Q: The target is a Disease resistance N-terminal domain-containing protein from Poaceae: MAPVVSASLGTLGPLLVKLTAFLAGECGCLKGVRREIRSLKSELTSMHAAVQKYTMLVDPDVEVKACISLVRELAYDIEDCVDKFIHQLGSGGRHGSFMDFFRKTAHRLKTLGSRRGITTKLMI

The starting nanobody, numbered sequentially along its chain, is: QVQLVESGGGLVQAGGSLRLSCAASGSIFHIIISGWYRQAPGKQRELVAAITDDGRTWYADSVKGRFTISRGNAKNTVYLQMNSLSVEDTAVYYCAADILLDGGSEIDYDDDLYWGQGTQVTVSS

Structure prediction before any mutation:
Amino acid sequence: MAPVVSASLGTLGPLLVKLTAFLAGECGCLKGVRREIRSLKSELTSMHAAVQKYTMLVDPDVEVKACISLVRELAYDIEDCVDKFIHQLGSGGRHGSFMDFFRKTAHRLKTLGSRRGITTKLMI
Amino acid sequence: QVQLVESGGGLVQAGGSLRLSCAASGSIFHIIISGWYRQAPGKQRELVAAITDDGRTWYADSVKGRFTISRGNAKNTVYLQMNSLSVEDTAVYYCAADILLDGGSEIDYDDDLYWGQGTQVTVSS
Repeated sequence: MAPVVSASLGTLGPLLVKLTAFLAGECGCLKGVRREIRSLKSELTSMHAAVQKYTMLVDPDVEVKACISLVRELAYDIEDCVDKFIHQLGSGGRHGSFMDFFRKTAHRLKTLGSRRGITTKLMI
Repeated sequence: QVQLVESGGGLVQAGGSLRLSCAASGSIFHIIISGWYRQAPGKQRELVAAITDDGRTWYADSVKGRFTISRGNAKNTVYLQMNSLSVEDTAVYYCAADILLDGGSEIDYDDDLYWGQGTQVTVSS
């Protein structure tokens, strides 16, 4: 039985690995998508760091608990979207809706971190 | 402040095995992702294997079933067990990681990976 905190981190870990592997690849045909995914990975890494910091609290406040819940739900949606996107790369499909999702999600994560003082780099 | 130091490289005959180690030191709060990259002469650096803080792994197709990435009991050490080596595995191997620094009252993250200096692996026929 995994702790509630561990389950949240477990969801982010697999996603970060997938993004790391994608960004290490050399497929240049999708340069715009690569930039958006790098931005998304950066924001997810910052959020993962913030969750790690706040899981050390004995009794996190309501805003921290709400943030962790949102991150968990977003991580599932992001992983699903990334899996579909990676699958479509093999078929040469179009990427418009994926780019929009990635861009909006990166912005949402950045905004979430900023409002709760969770952002590690860009707000300080 | 953070140093990644690779070890375990060397010369090995085809079919042989090597175990690479990467030790991270410095003001480290947490290592999120550790990875092994390699660069053969005239080629671009490529990710070979990666592991997350929760133990999830990824391997390049060229090394699946032959290489195993793992973390030591201390979170700041990562290993790459390389079995059934062939000449095509000859490269400089680099350890890299996404590291959160312990900076007093806050956790600091940089977008760039932290990199080791590399260790040479040479596989002879």

A: All structures and binding effects discussed here come from computation rather than measurement.

Q: Is the I32->D + L100->A mutant predicted to be a better binder than the starting design?

A: No, predicted far worse. In the starting binder, I32 in CDR1 rests against target H48, and L100 in CDR3 against target A49. The mutant has no reliable docking arrangement, so its contacts are unknown. Adding a charge and shortening a side chain plausibly remove hydrophobic packing, but neither substitution can be blamed alone.

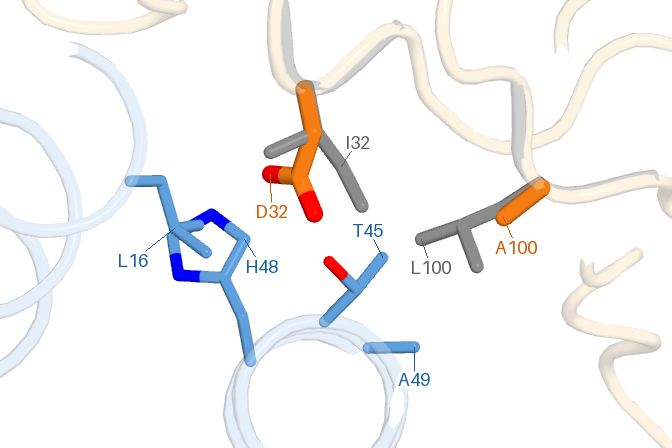
I32->D + L100->A is laid onto the starting pose, with old side chains gray, new ones orange, and target L16, T45, H48 and A49 blue. Only one of the repeated predictions is pictured each time, with dashes for its possible hydrogen bonds; the discussion ignores those that don't recur across predictions.

Q: Is binding impaired by T52->Y + D111->Q?

A: Yes, it is predicted to be severely impaired. Binder T52 in CDR2 lies against target G13, and D111 in CDR3 hydrogen-bonds to target S42. The mutant cannot be placed with confidence. Glycine lets a partner come very close to a helix, so tyrosine may be too bulky there, though disturbing the hydrogen bond could also matter.

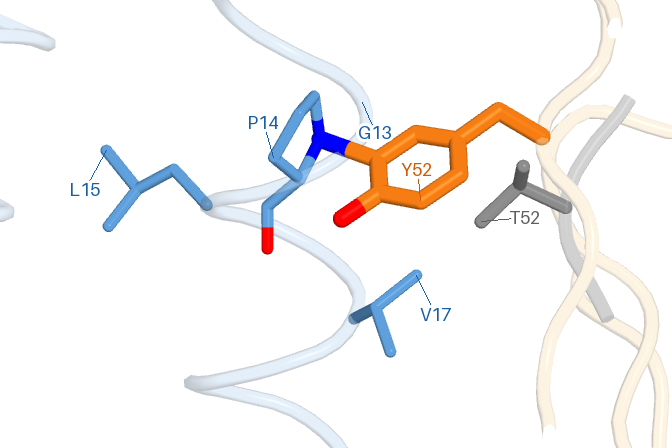
T52->Y is shown beside target G13, P14, L15 and V17.

Q: Up, down, or flat: how does F29->W + L113->W affect binding?

A: Down, in the prediction. Binder F29 in CDR1 only grazes target K53, as L113 in CDR3 does target K41. With tryptophan at both positions, no dependable complex emerges. Larger rings may be hard to accommodate, but such marginal contacts do little to explain the loss.

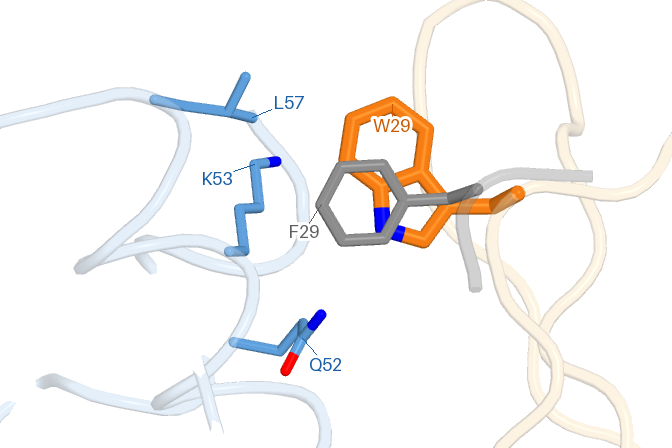
F29->W is shown with target Q52, K53 and L57.

Q: Does H30->R + I32->Y do anything to binding at all?

A: Yes, it greatly weakens predicted binding. Both positions are in the binder's CDR1, where H30 brushes target Q52 and I32 leans on target H48. The mutant's placement is uncertain. Tyrosine might crowd the space isoleucine fills, but this pair cannot separate that from an effect of arginine.

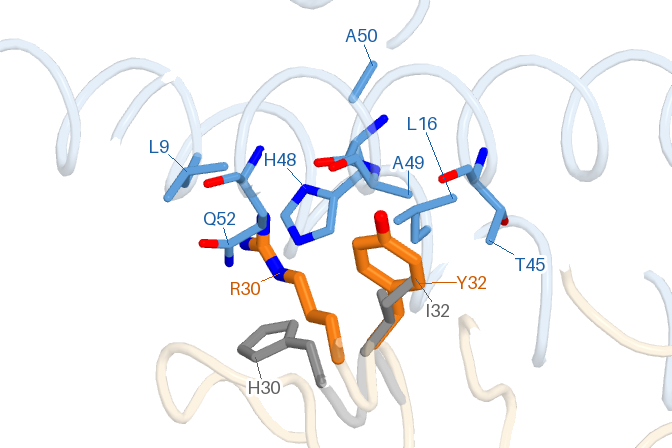
H30->R + I32->Y is laid onto the starting pose near target T45, H48, A49 and Q52.

Q: Would you classify L100->T as affinity-enhancing, affinity-reducing, or neutral?

A: Affinity-reducing, as computed. Binder L100 contacts target A49, while the threonine mutant has no trustworthy pose. Threonine is shorter and more polar, so it probably covers alanine's methyl group less well. That also fits the earlier mutant containing L100->A. The starting design remains the current lead.

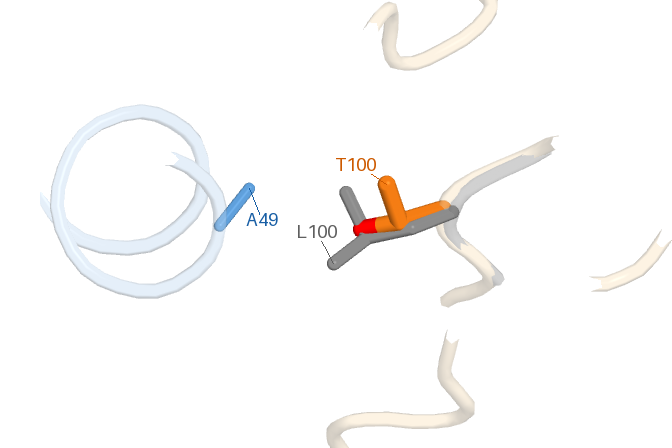
L100->T is laid onto the starting pose beside target A49.

Q: Is the R56->S mutant predicted to be the better binder here?

A: Yes, predicted better. This CDR2 position of the binder touches target P14 with either side chain, so the contacts alone do not explain the gain. One possibility is that a small, neutral serine settles beside the proline more easily than a long, charged arginine. This mutant becomes the current lead.

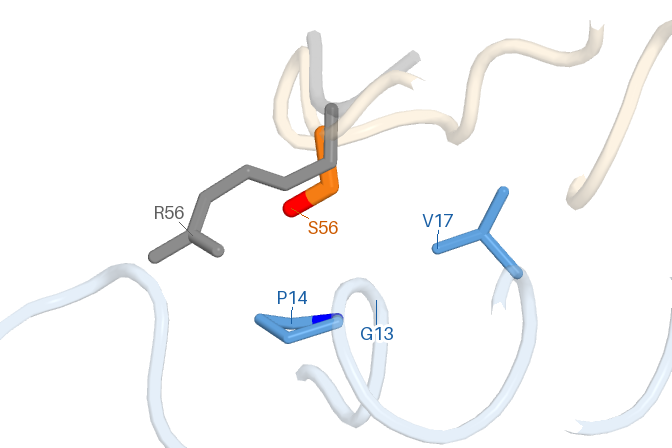
R56->S is shown with target G13, P14 and V17.

Q: Is the current lead's binding impaired by S105->G?

A: No, it is predicted to be preserved. Binder S105 in CDR3 skims target M123 and I124, and glycine keeps only a faint contact with M123. Elsewhere, binder F29 settles against target K53. The serine side chain appears to contribute little, and with no clear gain the substitution is left behind.

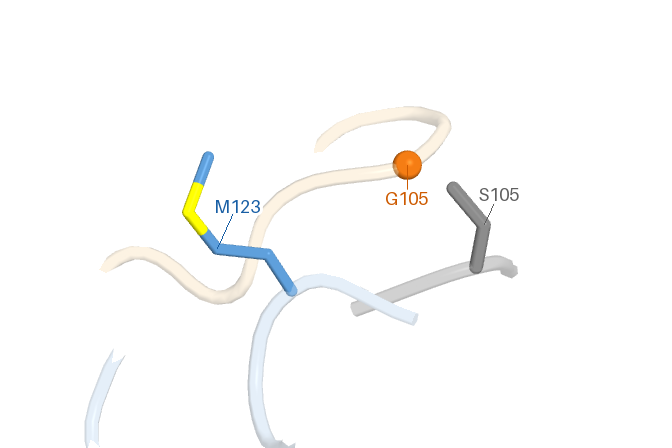
S105->G is shown beside target M123.

Q: Up, down, or flat for A50->R + T52->Q?

A: Down, and steeply, in the prediction. In the binder's CDR2, A50 just reaches target V17, while T52 fits against target G13 and V17. No convincing pose is found for the mutant. Both replacements are longer and polar, and may not fit this close, nonpolar patch. Crowding would also fit T52->Y, although neither mutant isolates position 52.

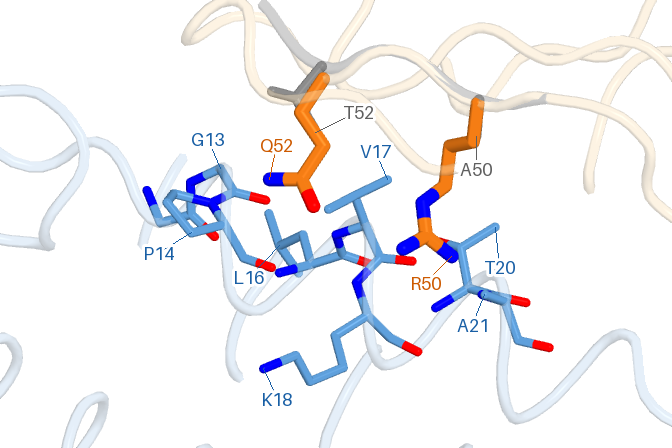
A50->R + T52->Q is laid onto the current lead's pose near target G13, L16, V17 and T20.

Q: Does D53->S + E106->F do anything to binding?

A: Yes, it strengthens predicted binding, and the pose shifts. In CDR2, binder D53 hydrogen-bonds to target H48, whereas S53 bonds to target Q52, including through the backbone. In CDR3, E106 rests on target M123, whereas F106 spreads across target S46, A49, A50, T119, L122 and M123 and makes a backbone hydrogen bond to S46. An aromatic ring plausibly suits that largely nonpolar surface better than a carboxylate.

Binder D54 also takes over the hydrogen bond to target H48, while binder F29 meets target M123 and binder H30 meets target A49. The credit cannot be divided, and both substitutions join R56->S in the current lead.

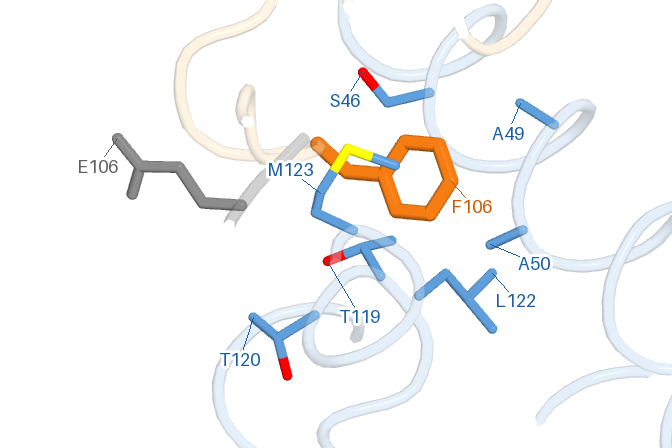
E106->F is shown with the old binder laid onto the new pose, near target S46, A49, A50, T119, L122 and M123.

Q: Is I32->Y + S53->R affinity-enhancing, affinity-reducing, or neutral?

A: Affinity-reducing, as modelled. Binder I32 sits against target T45 and H48. Tyrosine keeps these contacts, reaches target A49, and hydrogen-bonds to target H48, Q52 and the A49 backbone. Binder I33 and F106 also gain contact with target T45.

However, R53 merely leans on target Q52, giving up serine's hydrogen bonds. Binder F29, H30 and T52 also lose their respective contacts with target M123, A49 and G13. The larger side chains may gain local contacts at the expense of the overall fit. Neither is kept.

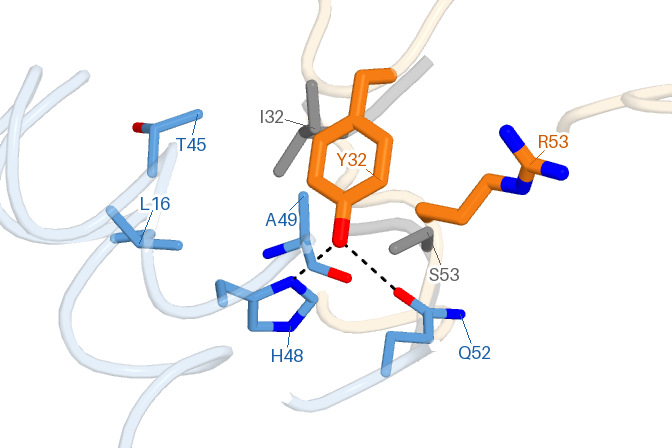
I32->Y + S53->R is shown with target L16, T45, H48, A49 and Q52.

Q: Is D98->L + F106->P predicted to bind better than the current lead?

A: No, predicted far worse. In CDR3, binder D98 forms a salt bridge with target K41, and F106 covers the patch around target A49 and M123, with its backbone hydrogen bond to S46. The mutant's contacts cannot be read reliably. Leucine cannot pair with lysine's charge, while proline restricts the loop and lacks a backbone NH. Either could account for the loss.

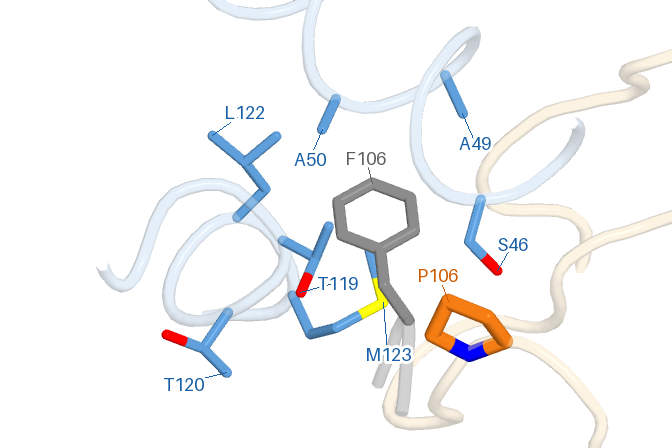
F106->P is laid onto the current lead's pose near target S46, A49, A50, T119, L122 and M123.

Q: Is binding impaired by Y109->F?

A: No, predicted binding is preserved. Binder Y109 in CDR3 lies against target S42 and T45, with a backbone hydrogen bond to S42. Phenylalanine contacts target T20 instead. Meanwhile, binder F106 trades target A49 for T45, and binder F29 leaves target M123. The hydroxyl seems dispensable despite these rearrangements, but the current lead keeps Y109.

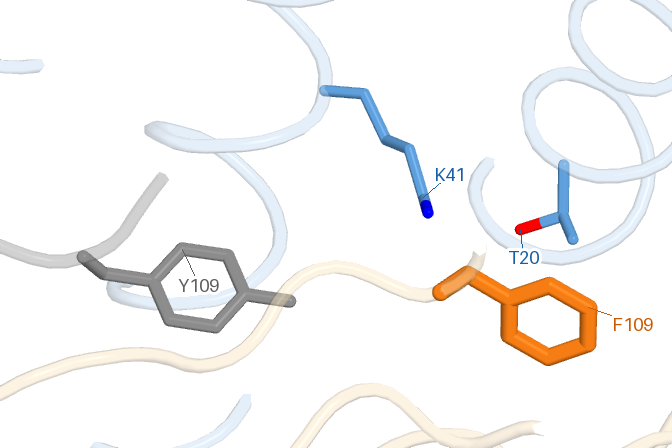
Y109->F is shown with the old binder laid onto the new pose, near target T20 and K41.

Q: Up, down, or flat: what does H30->R + F106->G do to binding?

A: Up, by prediction. Binder H30 touches target A49. Arginine retains that contact, hydrogen-bonds to the A49 backbone and lies along target K53, although this brings positive charges close together. G106 has no persistent target contact, so phenylalanine's broad patch is given up. Binder I107 now meets target M123, while binder F29 leaves it.

Arginine's reach may help, or glycine's flexibility may let CDR3 settle differently, but their effects are not separated. The earlier mutant containing H30->R has a different background and partner substitution, so it need not behave alike. Both substitutions enter the current lead.

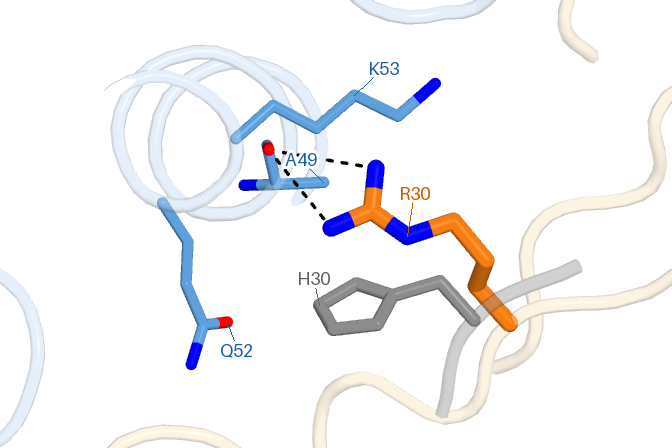
H30->R is shown with target A49, Q52 and K53.

Q: Does W58->D do anything to binding at all?

A: Yes, it sharply weakens predicted binding. Binder W58 in CDR2 spans target V17 and A21, whereas aspartate reaches only V17. Binder R30 also loses target A49 and K53. New contacts from binder I33 and A50 to target V17, and from binder Y37 to target A24, do not compensate. A short, charged side chain is probably a poor cover for this hydrophobic helix face, and W58 stays.

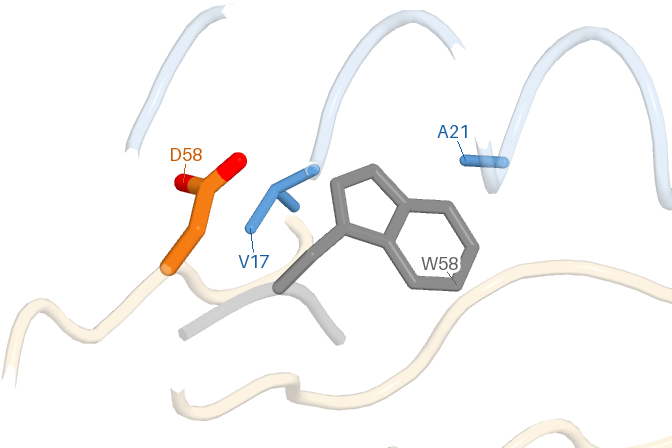
W58->D is shown with target V17 and A21.

Q: How would you classify D110->G + L113->I: affinity-enhancing, affinity-reducing, or neutral?

A: Neutral, as computed. In the binder's CDR3, position 110 makes no lasting target contact with either residue, and position 113 only grazes target K41 in both forms. Binder Y109 gains target T119, while binder R30 loses target A49 and K53. These peripheral positions seem to tolerate the pair, and the current lead is unchanged.

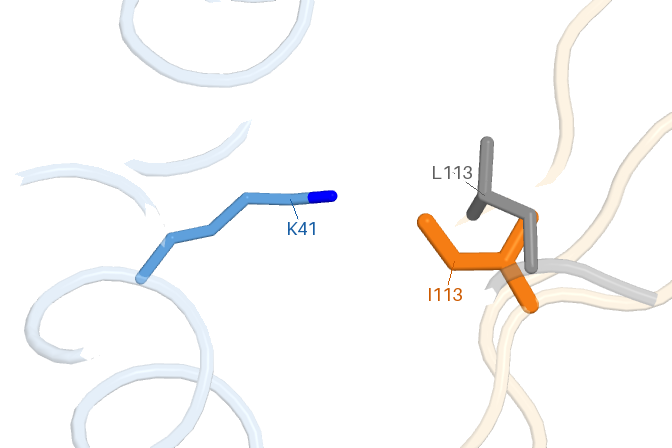
L113->I is shown beside target K41.

Q: Which design ranks best overall?

A: The one carrying H30->R + D53->S + R56->S + E106->G, with position 106 changed by way of phenylalanine. It is predicted to bind far better than the start, and its interface is modelled with confidence. Its sequence is: QVQLVESGGGLVQAGGSLRLSCAASGSIFRIIISGWYRQAPGKQRELVAAITSDGSTWYADSVKGRFTISRGNAKNTVYLQMNSLSVEDTAVYYCAADILLDGGSGIDYDDDLYWGQGTQVTVSS

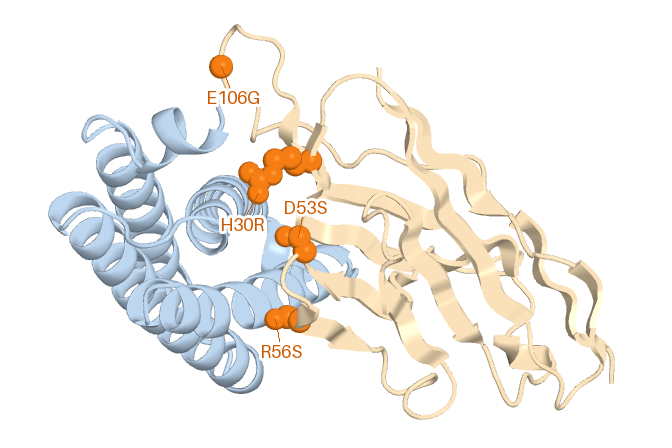
The whole final complex shows the target in pale blue and the binder in pale orange, with side chains that differ from the start as orange spheres.

Q: What does this target want from a binder?

A: The predictions favor nonpolar cover for the target helix from G13 to A24. Binder W58 covers V17 and A21, and its single substitution gives the clearest evidence. Binder I33 meets target L16, and framework L47 meets T20, A21 and A24, with framework Q44 on target E26 nearby, though none of these is varied. Near target G13 and P14, small side chains such as binder T52 and S56 are favored.

Along target K41 to K53, the favored design mixes packing with polar bonds. Binder I32 fits against T45, H48 and A49. Binder R30, S53 and D54 hydrogen-bond to the target's A49 backbone, Q52 and H48, respectively, and binder D98 pairs with K41. Binder Y109 and I107 add contacts to target S42 and M123. Support for most of these comes from paired substitutions or the modelled structure alone.

The predictions argue against aspartate at binder position 58 and, in the starting design, a shorter side chain at 100. More tentatively, they disfavor bulk at 50, 52 and 53, aspartate or tyrosine at 32, and leucine at 98 together with proline at 106. They favor the fit of the whole interface over any one residue's contacts: a mutant with well-connected Y32 ranks below its parent, while one that gives up F106 ranks above.